Biochemist: The target is a TPM domain-containing protein from Gammaproteobacteria.

Target sequence: MEQILSQLLKHIDAIAREKNRDVLFVHFDHYVHPDRNADSVRQMLIGWLEQQGIGYMQCLGVDQTVHSEIYLGGLYLDVPFDLHHKTYQKLSRYLEDEQGNMKIKGIQFFVLSLGLALELESEWDKLACSCLRC

Starting minibinder: SLIREIIIAILKILIEILRSLREEPSKSEEEKKEKRKIAMIADIILEALVEIAEENGDLDEEVKELMREVLKNALFIFYPKRGENQ

This is the structural model for those sequences.
């Protein structure tokens, strides 16, 4: 039986399942791989995250796979999505205004719910079964 | 190469489909689920095309840019932005 194809979107779902929680990630509208622009919005955010001691990880086309050729510059942010968590509050105040709009142009801020990650896993299994005759 | 031309054609078709789905508001949860399934299929096709293009030496910058565009549009269909439906 052929191995189920690795899905580029699946990396974020896997993080949510491993952490057993909702997960936070960001997308950069103008990222160009590799990021050599020291003044880029992405480098600015990375610098701020490091200053705050907030963990982050590349996501969506990571460097360790063939999919790194299409890496979009995305970052998983190692912060619980919890309105009462102090680190989340810092992150939200940095990225969003009082209305929840992005304060920094070129950054899109996403939340993947654990429930959706679990639902998507089931849908992937159904599609794989149809294509691969599990 | 012919394989390269086929890959580019498929990628462009996927981009058109996904952009159309992004621009059209979803009227129900059933429509959102249908769009997610289409994005999942696009993601599966994209992964296969990446492997084929790499094996054939066709993973050049033009092809990679189209592949990134497919992935970006699939991402925005899959995951609502913070504050978008909530």
């Amino acid at each position: 039986m052929e191995q189920i194809l690795s899905q580029l979107l699946k990396h974020i779902d896997a993080i949510a399942r491993e952490k057993n929680r909702d997960v936070l990630f960001v997308h950069f509208d103008h990222y160009v791989h590799p990021d050599r622009n020291a003044d880029s919005v992405r480098q600015m955010l990375i610098g701020w995250l490091e200053q705050q001691g907030i963990g982050y990880m590349q996501c969506l086309g990571v460097d360790q796979t063939v999919h790194s050729e299409i890496y979009l510059g995305g970052l998983y942010l190692d912060v619980p999505f919890d309105l009462h968590h102090k680190t989340y509050q810092k992150l939200s105040r940095y990225l969003e205004d009082e209305q929840g709009n992005m304060k920094i142009k070129g950054i899109q801020f996403f939340v993947l719910s654990l429930g959706l990650a679990l639902e998507l896993e089931s849908e992937w299994d159904k599609l794989a079964c149809s294509c691969l005759r599990c | 190469s012919l394989i390269r031309e086929i890959i580019i054609a498929i990628l462009k078709i996927l981009i058109e489909i996904l952009r159309s789905l992004r621009e059209e508001p979803s009227k129900s949860e059933e429509e959102k689920k249908e769009k997610r399934k289409i994005a999942m299929i696009a993601d599966i096709i994209l992964e296969a095309l990446v492997e084929i293009a790499e094996e054939n030496g066709d993973l050049d910058e033009e092809v990679k840019e189209l592949m990134r565009e497919v992935l970006k549009n699939a991402l925005f269909i899959f995951y609502p932005k913070r504050g978008e439906n909530q």

Structural biologist: Every structure and binding effect here is a computed prediction, not a measurement.

Biochemist: The first trial is D43T+A74P. Binder D43 touches target Q7, L8, L9 and W124 and hydrogen-bonds to L8's backbone; binder A74 grazes L9. Will the target be bound less tightly?

Structural biologist: No, about equally tightly by prediction, so the start remains the current lead. T43 keeps only target L9 and W124, and P74 still grazes L9. The hydrogen bond seems dispensable.

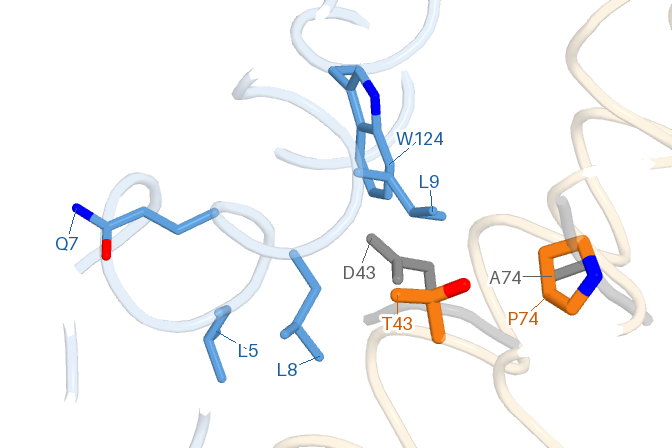
D43T+A74P near target L8, L9 and W124, with old side chains gray, new ones orange and target residues blue. In every panel, a dashed line is a polar contact in that particular model; the text goes by what most predictions agree on, which may be fewer bonds.

Biochemist: In R36F+D43W, that aspartate changes along with binder R36, which rests on target L116. Does this variant bind more tightly than the current lead?

Structural biologist: No, predicted binding is weaker. F36 keeps target L116, but W43 meets target Q64 and W124, and the binder shifts. Tryptophan may be too bulky here.

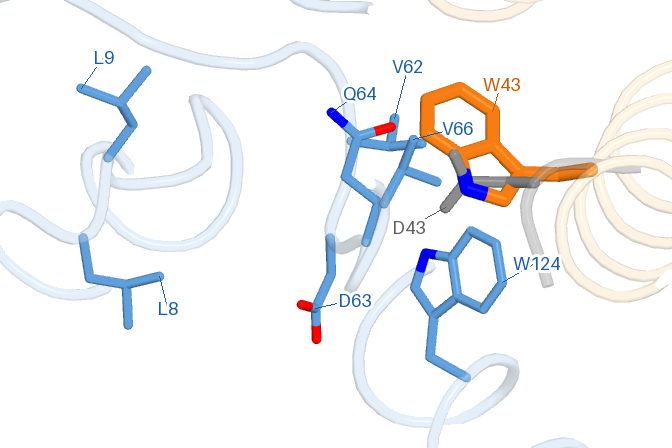
D43W near target L8, L9, Q64 and W124.

Biochemist: Binder L71 touches target L8, I70 and L72, and binder L75 touches target L9, F25 and L60. Does L71I+L75K hold on more tightly?

Structural biologist: Seemingly not; its modelled grip loosens. I71 loses target I70, while K75 touches target L60 and hydrogen-bonds to H27. That bond probably cannot repay putting a charge among hydrophobic residues.

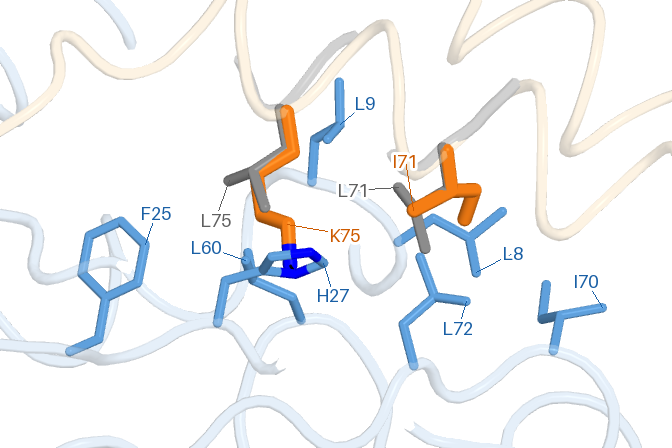
L71I+L75K near target F25, H27, L60 and L72.

Biochemist: Binder E47 hydrogen-bonds to the target's S6 and Q7 backbone. Binder R82 hydrogen-bonds to target Y88 and salt-bridges to E96. Does E47F+R82T still hold on as well?

Structural biologist: Yes, about as well in the prediction, though neither mutation is kept. F47 touches target L5, and T82 skims target Q108. A new salt bridge from binder K81 to target D29 may offset the lost bonds.

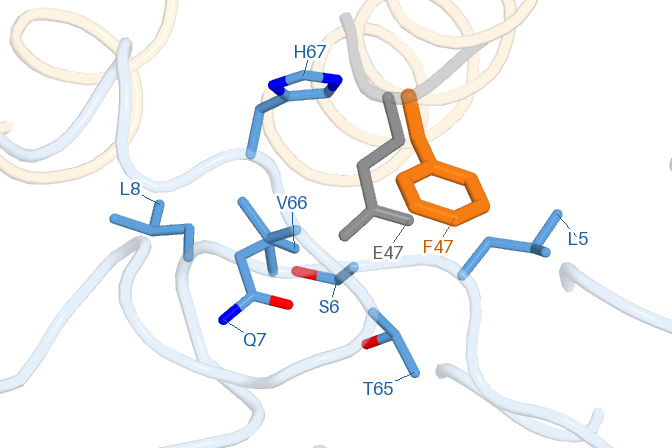
E47F near target L5, S6 and Q7.

Biochemist: L71R+L75E replaces the binder leucines facing target L8, F25, L60 and L72. Is it worth it?

Structural biologist: Probably not; binding is predicted to fall. R71 touches target L72 and hydrogen-bonds to L60's backbone, while E75 touches only L60. Hydrophobic contact shrinks, and stripping water from these charges is likely costly.

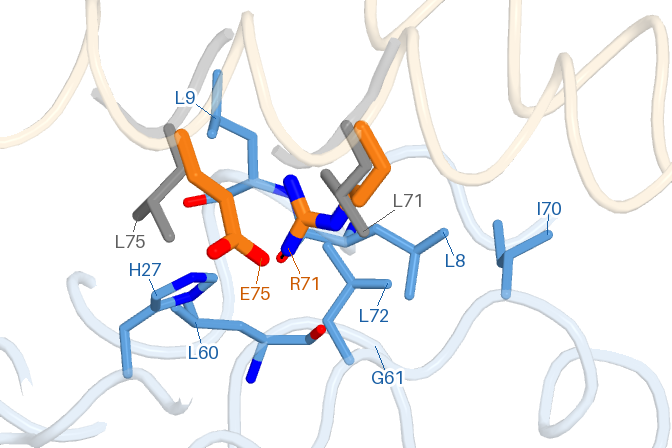
L71R+L75E near target L8, L60 and L72.

Biochemist: Binder R36 lies against target L116, and binder L46 brushes target L8. What does R36Y+L46Y do to affinity?

Structural biologist: It reduces predicted affinity. Y36 adds target L120, and Y46 brushes target I70. Binder D43 loses its backbone bond and binder L75 loses target L9, but both losses are tolerated in the first trial, so the contacts leave this unexplained.

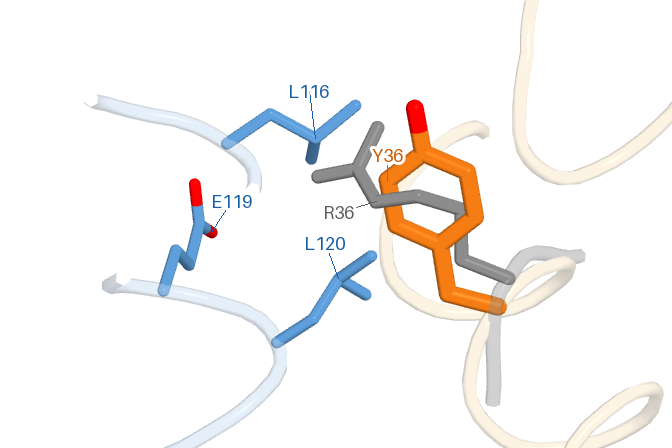
R36Y near target L116, E119 and L120.

Biochemist: Binder M67 and R68 touch target I70; R68 also meets target L72 and hydrogen-bonds to E69's backbone. Will binding be looser after M67L+R68L?

Structural biologist: No, it is predicted to be similar, and the current lead stays. L67 keeps target I70, while L68 loses the bond and only skims I70 and L72. The arginine's contacts appear nonessential.

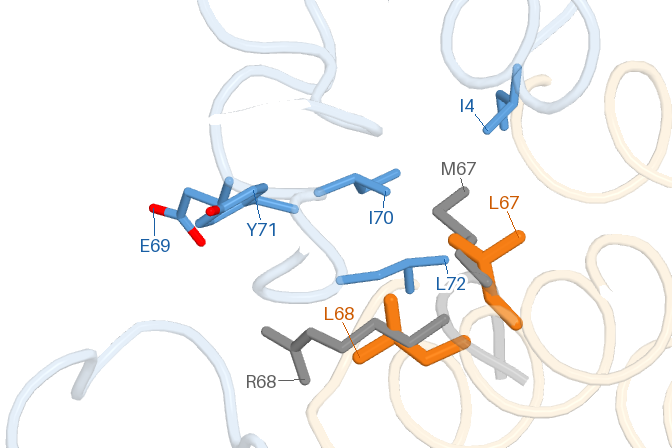
M67L+R68L near target E69, I70 and L72.

Biochemist: D43S+R82Y replaces the binder aspartate bonded to target L8 and the arginine paired with target E96. Does it bind more tightly than the current lead?

Structural biologist: No, computed binding is essentially unchanged. S43 touches only target L9. Y82 lies against target F81 and V111 and hydrogen-bonds to Y88, E96 and F109's backbone, perhaps compensating for the lost salt bridge.

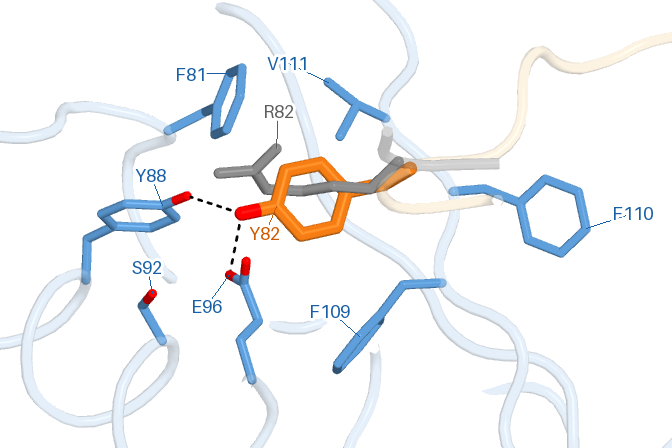
R82Y near target F81, Y88, E96 and F109.

Biochemist: Binder E47 contacts target S6, Q7 and H67, and binder K81 contacts target Q108 and F110. Does E47L+K81R grip more tightly?

Structural biologist: Seemingly not; its predicted grip stays similar. L47 moves to target W124, and R81 keeps target F110. Again, the glutamate's hydrogen bonds look replaceable.

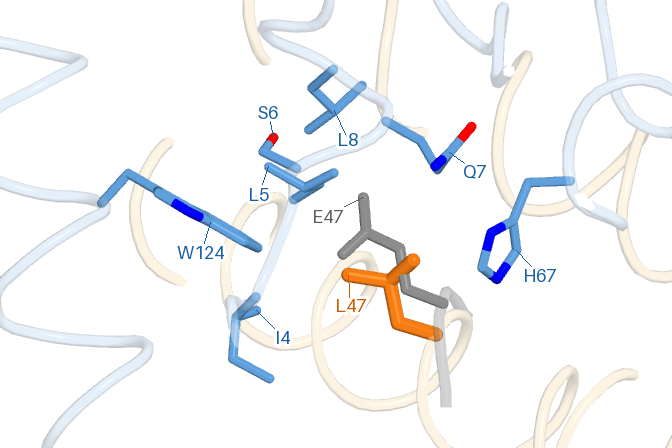
E47L near target S6, Q7 and W124.

Biochemist: Binder E54 touches target V66, and binder L71 sits against target L8, I70 and L72. Does E54F+L71M hold on as well as before?

Structural biologist: Yes, about as well by prediction. F54 keeps target V66, and M71 contacts target L8, L9, L60 and L72. Flexible, nonpolar methionine seems an adequate substitute for leucine.

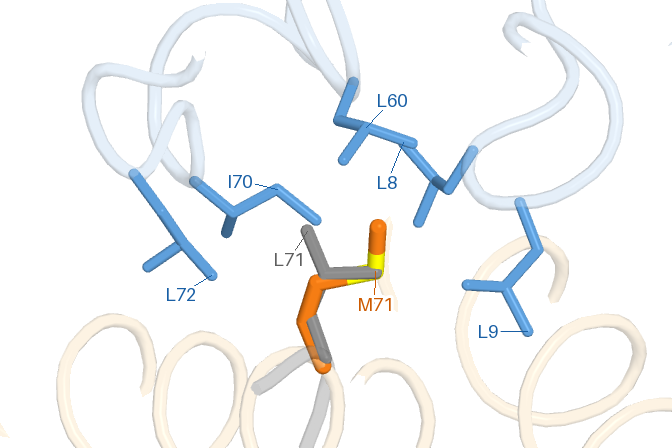
L71M near target L8, L9, L60 and L72.

Biochemist: Binder M40 lies across target E123, W124 and L127, and binder E47 bonds to target S6 and Q7. Is M40W+E47V worth it?

Structural biologist: Not for binding; little change is expected, so the start is still the current lead. W40 touches only target W124, and V47 only target Q7. Why losing contacts costs so little is unclear.

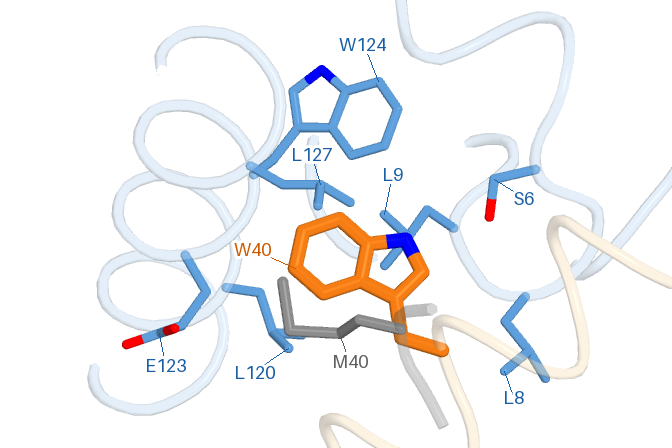
M40W near target E123, W124 and L127.

Biochemist: Binder D43 sits among target Q7, L8, L9 and W124, while binder L59, in a loop, grazes target E69. What does D43Q+L59F do to affinity?

Structural biologist: It raises predicted affinity, and this variant becomes the current lead. Q43 touches target L9 and W124, F59 settles against target E69, and binder Y79 gains packing with target D13 and L120. Removing a charge beside hydrophobic residues may help, as may the larger ring, but neither mutation is isolated.

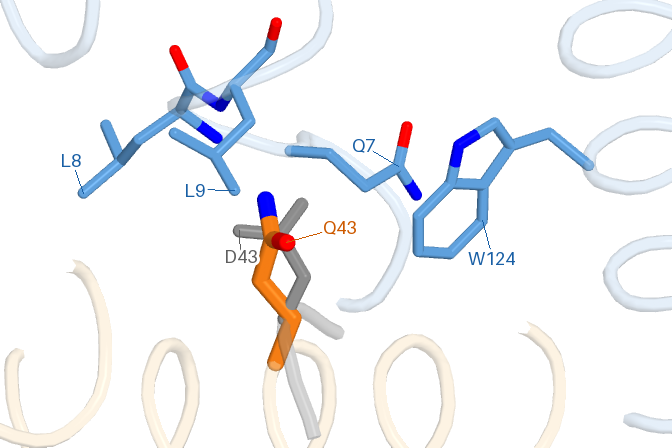
D43Q near target Q7, L8, L9 and W124.

Biochemist: Binder R68 bonds to target E69's backbone, and binder L75 now touches target F25, H27 and L60. Will the target be bound less tightly after R68H+L75A?

Structural biologist: Yes, far less tightly in the prediction. H68 keeps the arginine's contacts and adds target H33 and Y71, but A75 merely grazes target L9, and binder Y79 loses target F110. Emptying the leucine's hydrophobic site is the likelier cause, though histidine may contribute.

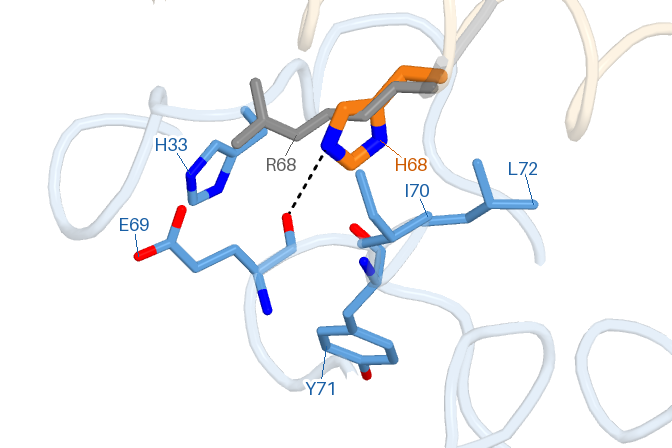
R68H near target H33, E69, Y71 and L72.

Biochemist: Binder K64 salt-bridges to target E69, and binder R82 bonds to target Y88, E96 and F109. Does K64M+R82I bind more tightly than the current lead?

Structural biologist: No, predicted binding is much weaker. M64 skims target I70, I82 touches target F109 and F110, and the binder shifts. Since threonine is tolerated at 82 earlier, the trouble may be losing both polar anchors together.

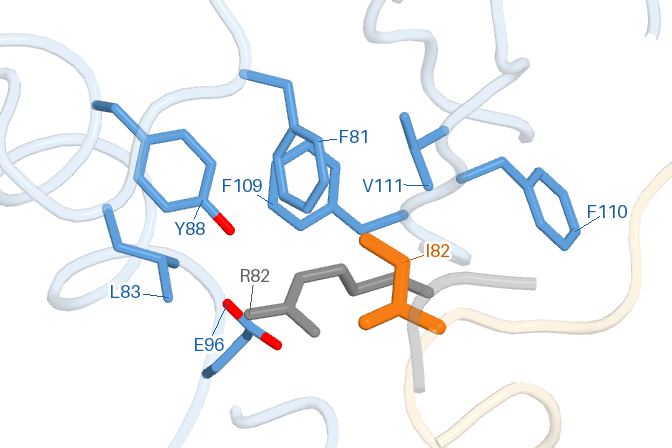
R82I near target Y88, E96, F109 and F110.

Biochemist: Binder Q43 rests on target L9 and W124, and binder L75 on target F25, H27 and L60. Does Q43T+L75Y hold on more tightly?

Structural biologist: Seemingly not; the computed grip loosens. T43 keeps only target L9. Y75 touches target L9, L60 and L72, leaving F25 and H27. Its larger, flat side chain may fit this site poorly, although glutamine is lost too.

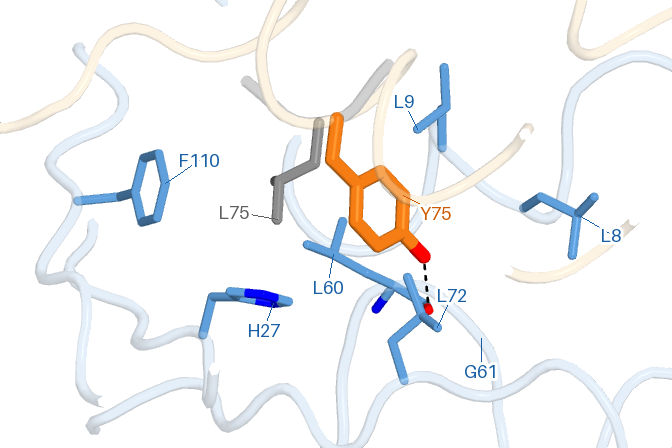
L75Y near target L9, H27, L60 and L72.

Biochemist: Binder F78 touches target L9, and binder R82 engages target Y88, E96, F109 and V111. Does F78I+R82K still hold on as well?

Structural biologist: Yes, and even better by prediction, so both mutations join the current lead. I78 touches target L120, while K82 preserves the arginine's bonds and adds packing with target F81 and Y88. Binder Y79 gains target L9, and binder K81 hydrogen-bonds to target Q108. The smaller side chains may let the helix end and loop settle better, though their contributions cannot be separated.

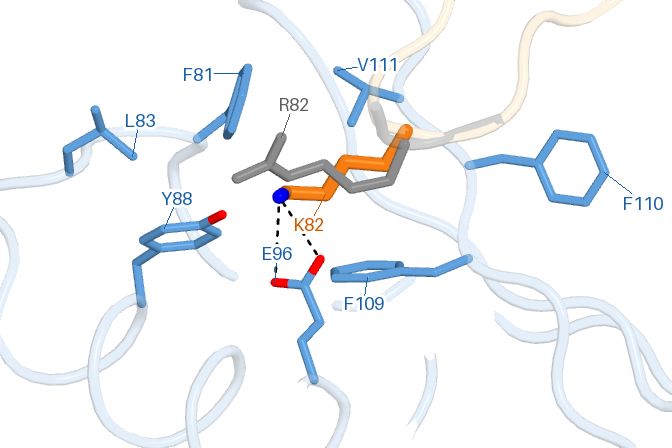
R82K near target F81, Y88, E96 and F109.

Biochemist: Binder Q43 now touches target L8, L9 and W124, and binder M67 only brushes target I70. Is Q43V+M67Y worth it?

Structural biologist: Probably not; binding is predicted to drop. Y67 meets target L5 and I70, but binder residues 43, 46 and 47 lose target L8, and binder F59 loses target E69. Short valine or bulky tyrosine may disturb the surrounding fit.

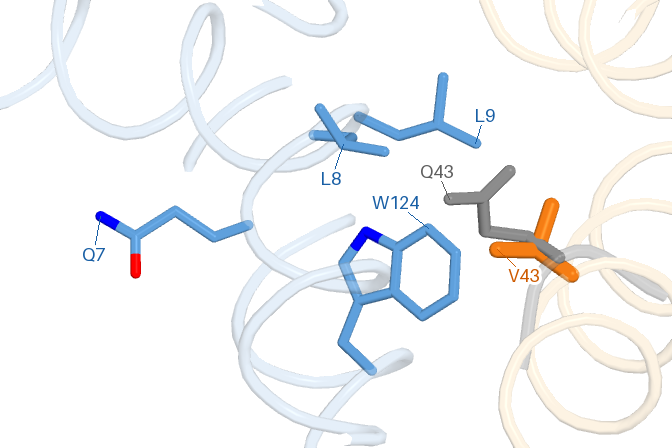
Q43V near target Q7, L8, L9 and W124.

Biochemist: Which design is best overall?

Structural biologist: The one carrying D43Q+L59F+F78I+R82K, predicted to bind far better than the start, with a confidently modelled interface.

Its sequence: SLIREIIIAILKILIEILRSLREEPSKSEEEKKEKRKIAMIAQIILEALVEIAEENGDFDEEVKELMREVLKNALFIIYPKKGENQ

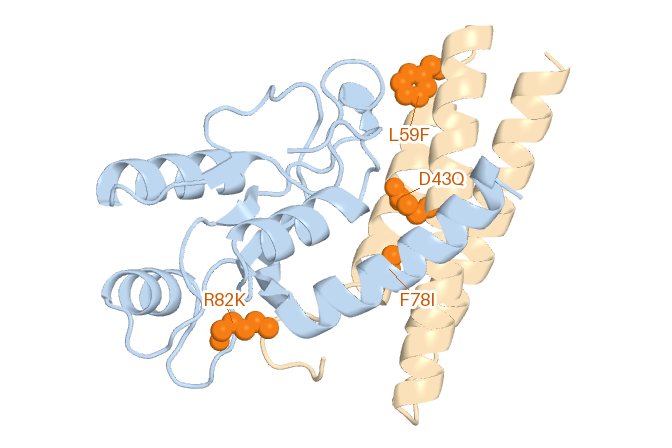
The final complex, with the target pale blue, the binder pale orange and side chains differing from the start as orange spheres.

Biochemist: What does this target want from a binder?

Structural biologist: The predictions favor a hydrophobic center with polar anchors around it, though paired mutations make each preference an inference. On the binder's third helix, they favor leucine at 75, against target L9, F25, H27 and L60, and leucine or methionine at 71. Binder F76 and Y79 cover target F110, with Y79 also hydrogen-bonding to target D13, but neither is varied.

On the second helix, nonpolar M40 and I44 cover target W124 and L127, and neutral glutamine at 43 does best, alongside phenylalanine at 59. Isoleucine at 78 is favored together with lysine at 82, which reaches target Y88 and E96, while lysine at 64 pairs with target E69. Binder position 47 is permissive.

The predictions argue against charges at 71 or 75, alanine or tyrosine at 75, and removing the salt bridges at 64 and 82 together. Aromatics at 36, tryptophan or valine at 43, and tyrosine at 46 or 67 also deserve caution, since each appears only in variants predicted to bind more weakly.